How can a small protein hold on to a surface that is part oily and part charged? This site, on an SCP2 domain-containing protein from Actinomycetota, is largely helical, with leucine, methionine and valine lying among small residues and acidic groups. A binder has to cover the nonpolar parts while leaving the polar ones satisfied.

The target sequence is: MTDARVAYVDAEPNGLAAMVGGLIEANLLRHPRRLQLLRPAVIDLVALDADVAVSLSFDRQQVRVANGIANGRADVRVTTDSLSLVELAGAPLRLGLPDVLHPEGRLVARKVLAREIRIEGLLRHPLKLSRVTRLLSVV

The starting design, a 71-residue minibinder, is: DDRNAQIMFDFIYSLAQRAKRRIGTPAAKEFYARVHEAAQAPELSGREKLRRGVQALKDYRRAEKERRARQ

The predicted pose of the binder on its target:
Amino acid sequence: MTDARVAYVDAEPNGLAAMVGGLIEANLLRHPRRLQLLRPAVIDLVALDADVAVSLSFDRQQVRVANGIANGRADVRVTTDSLSLVELAGAPLRLGLPDVLHPEGRLVARKVLAREIRIEGLLRHPLKLSRVTRLLSVV
Amino acid sequence: DDRNAQIMFDFIYSLAQRAKRRIGTPAAKEFYARVHEAAQAPELSGREKLRRGVQALKDYRRAEKERRARQ
């Protein structure tokens, strides 16, 4: 038995840290095969409207969730607004990408194309982004 | 599945608390009031809370955008 696949760096995780850490923990419990998605990566998530950010540091055993962006260079940084982050977590996925066959996936894809969701490192690390998106997805 | 919805709702609740505290406009207070009411309703599932929270967030963002456009 192990239940501690999510570790919080800070004593008081911010609201975004609590959400992403909570979602990953719940998703790993519900979908144990997602454990295979735990691979080394550093991902920043920034919610500009709420002035909050988190850094997710993955290895094969766990994810460490820290308030704020990574001290070093993150592999991928997603910068957007809080509503879009909620929408992204709820969007149906295909191969770790928004599934445009569904209205919810089309909304997210449109926002990426319109630069409302900015993804730095997308071309350099598409697989790291795909794995993190699947770990966070509630669908 | 309902747990995930509750987790996402809790994030929206944290946003509403922050908006009321830091922005304090009538729209921010209304956002908080709607989300707080949903949080206090024991009959609502996490999915229903999330649906209400998302709508409240959308309405808040629209109201703040319209307010800025008038200025």

Its first and third helices face the site. Every structure and outcome here is a computed prediction, and none comes from an assay. Each candidate carries substitutions in the binder and is compared with the working design, the best up to that point.

What happens with D1S and N4T? The binder's Asp1, in the opening loop, grazes the target's Arg30 and Val138, while Asn4, in the first helix, rests against the target's Leu23 and Val138 and hydrogen-bonds to Asn27. The candidate is predicted to bind better and becomes the working design. Ser1 settles against Arg30, and Thr4 keeps the nonpolar contacts without the hydrogen bond. Threonine's methyl group may suit this patch, though neither substitution can be credited alone.

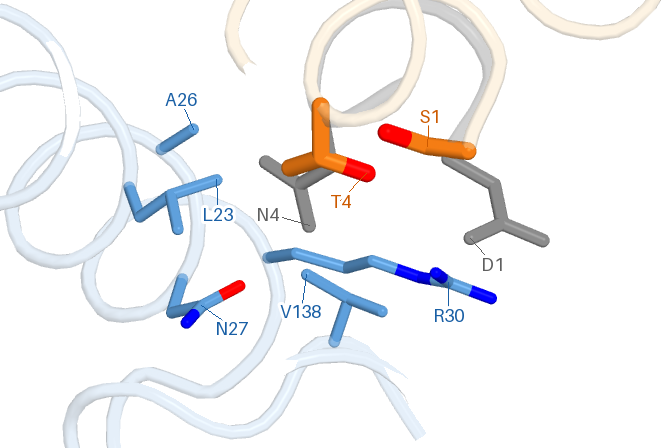
N4T and D1S near the target's Leu23, Asn27, Arg30 and Val138, with old side chains gray, new ones orange and target residues blue. Only one of the repeated predictions is pictured each time, with dashes for its possible hydrogen bonds; the description keeps to bonds found in a majority of the models.

How does the binder fare with F11S and R61N? Phe11, in the first helix, lies among the target's Gly15, Leu16, Met19, Ser82 and Val86. Arg61, in the third, touches the target's Leu83 and forms a salt bridge with Asp81. The pair is predicted to bind far worse, and no reliable pose emerges. Losing the ring probably empties a nonpolar hollow, but the two effects cannot be separated.

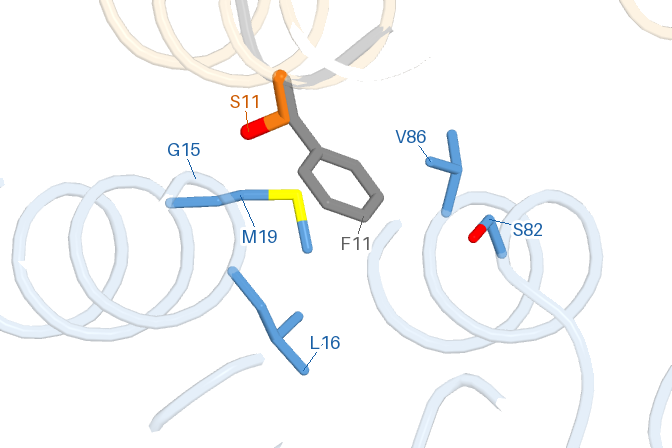
F11S laid onto the earlier pose, by the target's Gly15, Leu16, Met19, Ser82 and Val86.

What does I7L do? The binder's Ile7, in the first helix, fits against the target's Met19, Gly22 and Leu23. With leucine, the design is predicted to bind more weakly. Leu7 misses Met19, and the binder's Met8 loses the target's Val138. The two side chains are isomers, so shape is the likely cause.

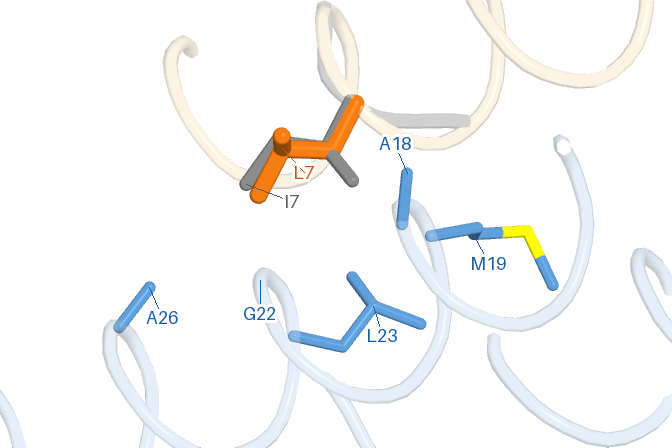
I7L beside the target's Met19, Gly22 and Leu23.

What comes of F11Y with V54S? Phe11 occupies its hollow by the target's Leu16 and Met19, while Val54, in the third helix, only skims the target's Leu83 and Val86. Predicted binding is about the same, so the working design stays. Tyr11 keeps most of the ring's contacts, giving up Val86 and hydrogen-bonding to Ser82, and Ser54 remains marginal. An aromatic ring seems to be what counts, with no evident profit from the hydroxyl.

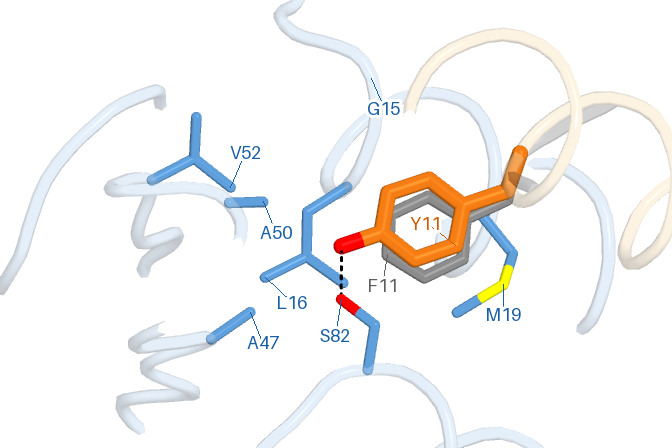
F11Y among the target's Gly15, Leu16, Met19 and Ser82.

And M8L together with L15M? In the first helix, Met8 contacts the target's Met19, Leu23 and Val138, and Leu15 touches the target's Ser82. This candidate is predicted to bind worse. Leu8 exchanges Val138 for Val86, Met15 adds the target's Ala50, and the binder's Arg22 gains a salt bridge with the target's Asp51. Methionine's reach toward Val138 may matter, but the contacts do not clearly explain the decline.

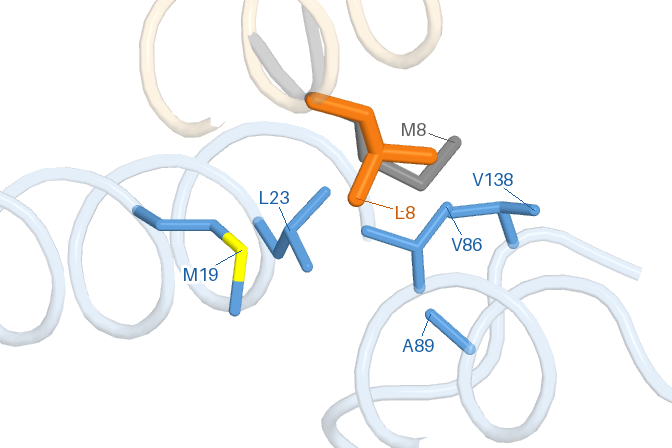
M8L near the target's Met19, Leu23, Val86 and Val138.

What follows from F11R alone? The binder's Phe11 is flanked by the target's Leu16, Met19 and Val86. The arginine version is predicted to bind far more weakly, and its placement on the target is uncertain. A charged group probably cannot shed its water for such oily surroundings, nor fill them as a ring does.

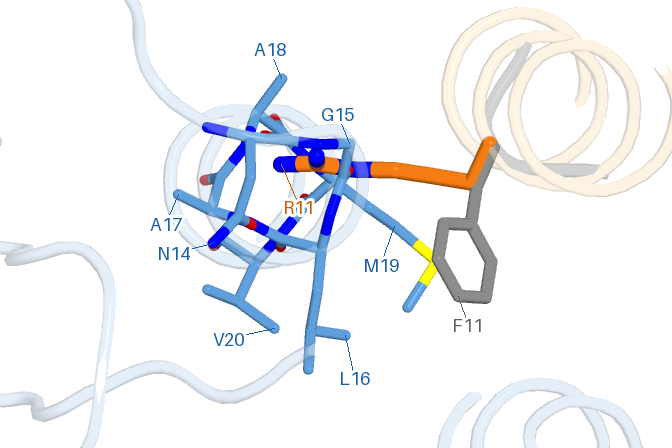
F11R laid onto the earlier pose, near the target's Gly15, Leu16 and Met19.

Where do I7A and R61K lead? Ile7 covers the target's Met19, Gly22 and Leu23, and Arg61 pairs with the target's Asp81 beside Leu83. Together the substitutions are predicted to bind much worse. Ala7 hardly reaches Met19 and Leu23, while Lys61 keeps Leu83 and moves its salt bridge to the target's Asp49. The lost nonpolar cover is a plausible cause, although lysine may contribute.

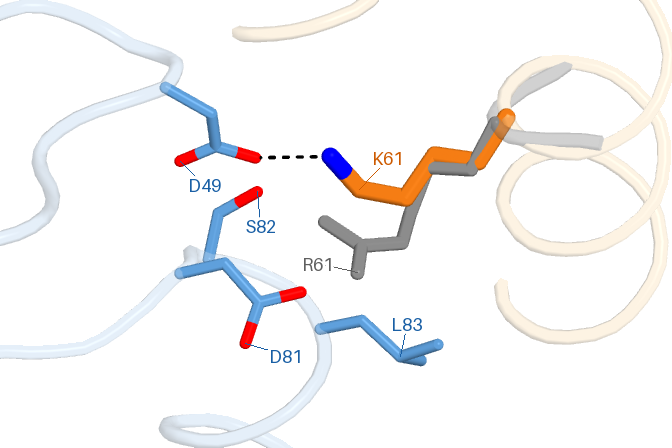
R61K by the target's Asp49, Asp81 and Leu83.

What is the effect of R61Q? The binder's Arg61 offers a positive charge to the target's Asp81 and leans on Leu83. Predicted binding is essentially unchanged, and arginine is retained. Gln61 hydrogen-bonds to Asp81 and still meets Leu83, suggesting that a neutral side chain of sufficient length can do this job.

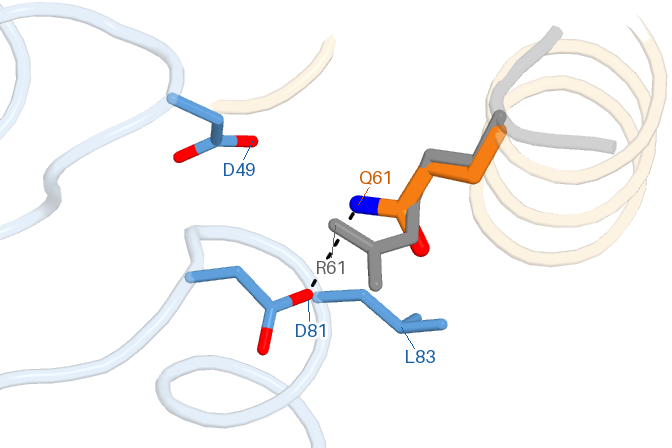
R61Q by the target's Asp49, Asp81 and Leu83.

How does R18Y play out? The binder's Arg18, farther along the first helix, touches the target's Ala50 and hydrogen-bonds to its backbone. With tyrosine the candidate is predicted to bind more tightly, and it becomes the working design. Tyr18 lies against Ala50 and Asp51, and the binder's Leu15 shifts from the target's Ser82 to Ala50. A broad, fairly rigid ring may cover this edge better than a flexible arginine.

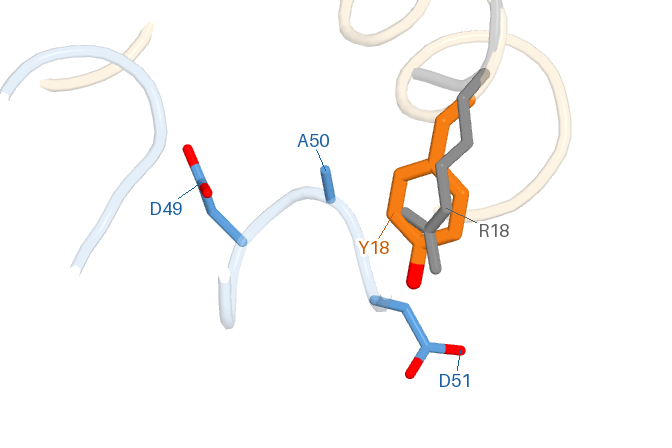
R18Y near the target's Asp49, Ala50 and Asp51.

What about I7Y combined with F11S? Ile7 sits over the target's Met19, Gly22 and Leu23, and Phe11, a turn away, spans from the target's Gly15 to Val86. The combination is predicted to bind far worse, with no dependable docking arrangement. Both candidates carrying Ser11 behave this way, which points to the missing ring and leaves tyrosine's own effect unknown.

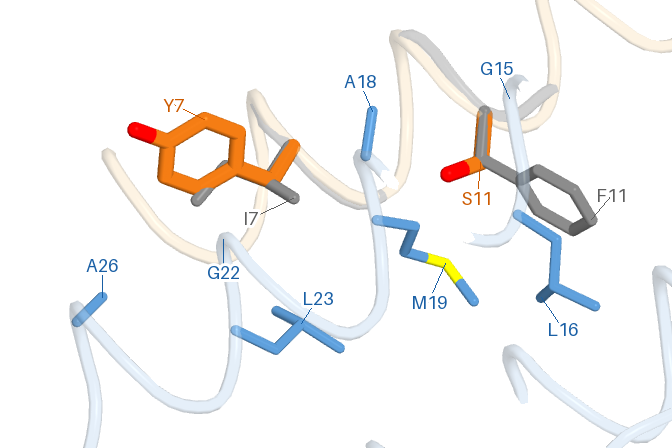
I7Y and F11S laid onto the earlier pose, by the target's Gly15, Leu16, Met19, Gly22 and Leu23.

What do V54I and R61P do to the third helix? Val54 brushes the target's Leu83 and Val86, while Arg61 engages the target's Asp81 and Leu83. This candidate is predicted to bind much more weakly. Ile54 now presses on Val86, but Pro61 makes no lasting contact. Proline cannot donate a hydrogen bond and tends to distort helices, making it the likelier culprit.

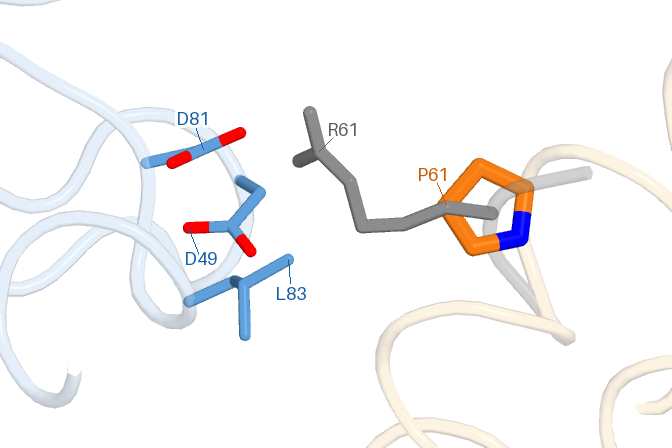
R61P near the target's Asp49, Asp81 and Leu83.

What results from R3K and T4D? The binder's Arg3 now touches the target's Ala26, and Thr4 rests on the target's Leu23 and Val138. The two together are predicted to bind far worse. Lys3 has no stable partner, and the binder's Met8 slips from Val138 to Val86. Asp4 keeps threonine's contacts and gains a salt bridge with the target's Arg30, which may not repay the cost of placing a charge against nonpolar residues.

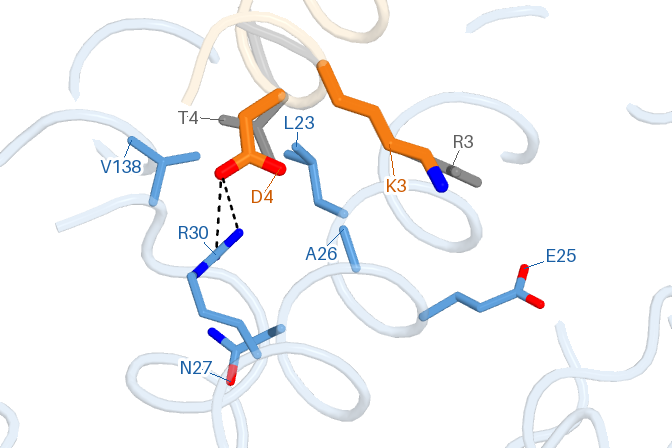
T4D and R3K near the target's Leu23, Ala26, Arg30 and Val138.

How do S1D and I7V compare? Ser1 is now only lightly in touch with the target's Arg30, while Ile7 meets the target's Met19, Gly22 and Leu23. The candidate is predicted to bind worse. Asp1 contacts Arg30 and Val7 keeps all of isoleucine's partners, so the contacts offer no explanation. The smaller valine may fill the space less well, or the restored aspartate may be unfavorable.

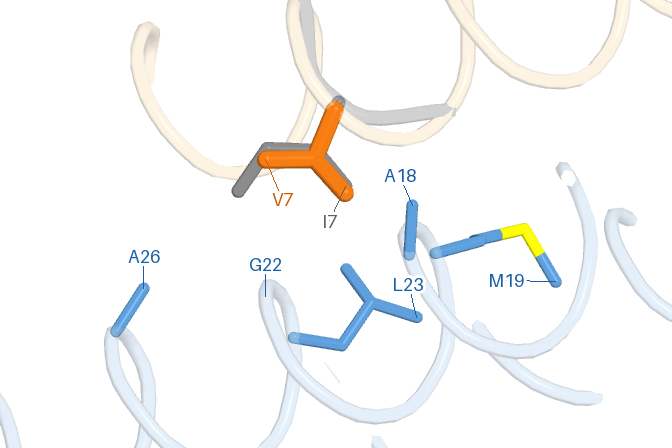
I7V beside the target's Met19, Gly22 and Leu23.

What happens when F11E accompanies L15F? Phe11 sits by the target's Leu16, Met19 and Val86, and Leu15 lies against the target's Asp49 and Ala50. The design is predicted to bind far more weakly. It adopts a different pose, in which Glu11 hydrogen-bonds to the target's Ser82 but approaches the like-charged Asp49, and Phe15 moves to the target's Val86, Glu87 and Gly90. The hollow probably rejects negative charge as it does positive.

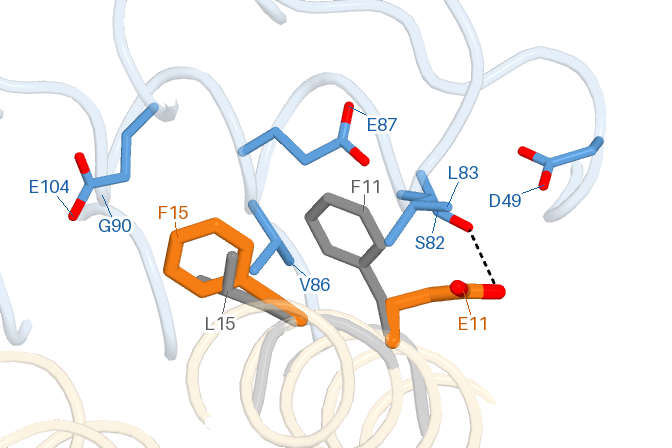
F11E and L15F, with the old binder laid onto the new pose, near the target's Asp49, Ser82, Val86 and Glu87.

Does R3Y make a difference? The binder's Arg3, early in the first helix, rests on the target's Ala26. Predicted binding stays about level, and the substitution is not kept. Tyr3 makes the same contact, so this outlying position seems to accept either long side chain.

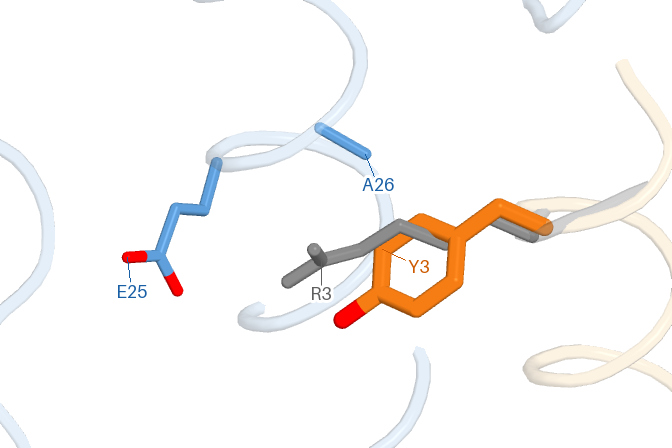
R3Y beside the target's Glu25 and Ala26.

What do A5G and L15V bring? In the first helix, Ala5 has no consistent target contact, and Leu15 touches the target's Asp49 and Ala50. This pair is predicted to bind better and is carried forward. Gly5 also stays clear of the target, while Val15 sits between Ala50 and Ser82. Elsewhere, the binder's Met8 is recovered or reinforced at the target's Met19, Leu57 reaches Ser82, and Arg61 adds a salt bridge with Asp49. The compact valine may let the helices seat more closely, though glycine could play a part.

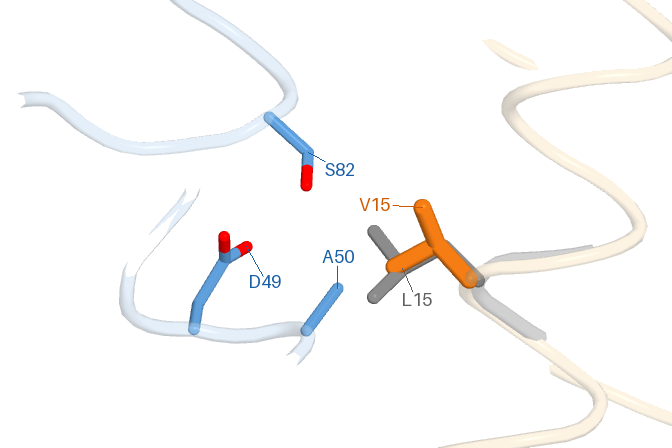
L15V among the target's Asp49, Ala50 and Ser82.

What is the result of T4F with M8G? Thr4 and Met8 both contact the target's Leu23 and Val138, and Met8 also reaches the target's Met19. The candidate is predicted to bind worse. Phe4 spreads onto the target's Ala26, Asn27 and Arg30 as well, but Gly8 scarcely meets Met19. Wider cover at the rim apparently fails to offset the loss of methionine, and glycine may also loosen the helix.

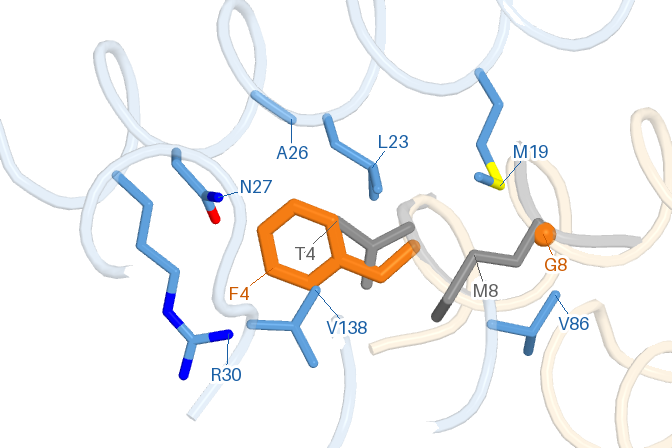
T4F and M8G near the target's Met19, Leu23, Asn27, Arg30 and Val138.

Which design is best overall? It carries D1S, N4T, A5G, L15V and R18Y, and is predicted to bind far better than the start, with a confidently modelled interface.

Its sequence is: SDRTGQIMFDFIYSVAQYAKRRIGTPAAKEFYARVHEAAQAPELSGREKLRRGVQALKDYRRAEKERRARQ

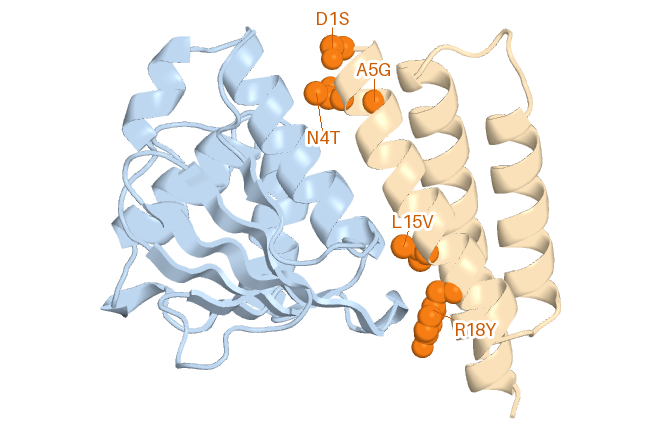
The final complex, with the target pale blue, the binder pale orange and side chains that differ from the start as orange spheres.

What does this target want from a binder? The predictions favor a nonpolar stripe along the first helix. At its center is an aromatic ring at position 11, phenylalanine or tyrosine, against the target's Gly15, Leu16 and Met19. Beside it, Ile7 and Met8 cover the target's Met19 and Leu23, with methionine extending to Val138. At the ends, the predictions favor Thr4 by the target's Leu23, and Val15 and Tyr18 by its Ala50, although only tyrosine's benefit is seen in isolation. From the third helix, Leu57 and Lys58 cover the target's Leu83, and position 61 suits a long hydrogen-bond donor, arginine or glutamine, facing the target's Asp81.

The predictions argue against serine or a charge at position 11 and against reshaping or shrinking Ile7. Less certainly, they disfavor replacing Met8, putting aspartate at position 4 or placing proline at 61. A new salt bridge is no guarantee of better predicted binding, which here seems to depend more on a close nonpolar fit.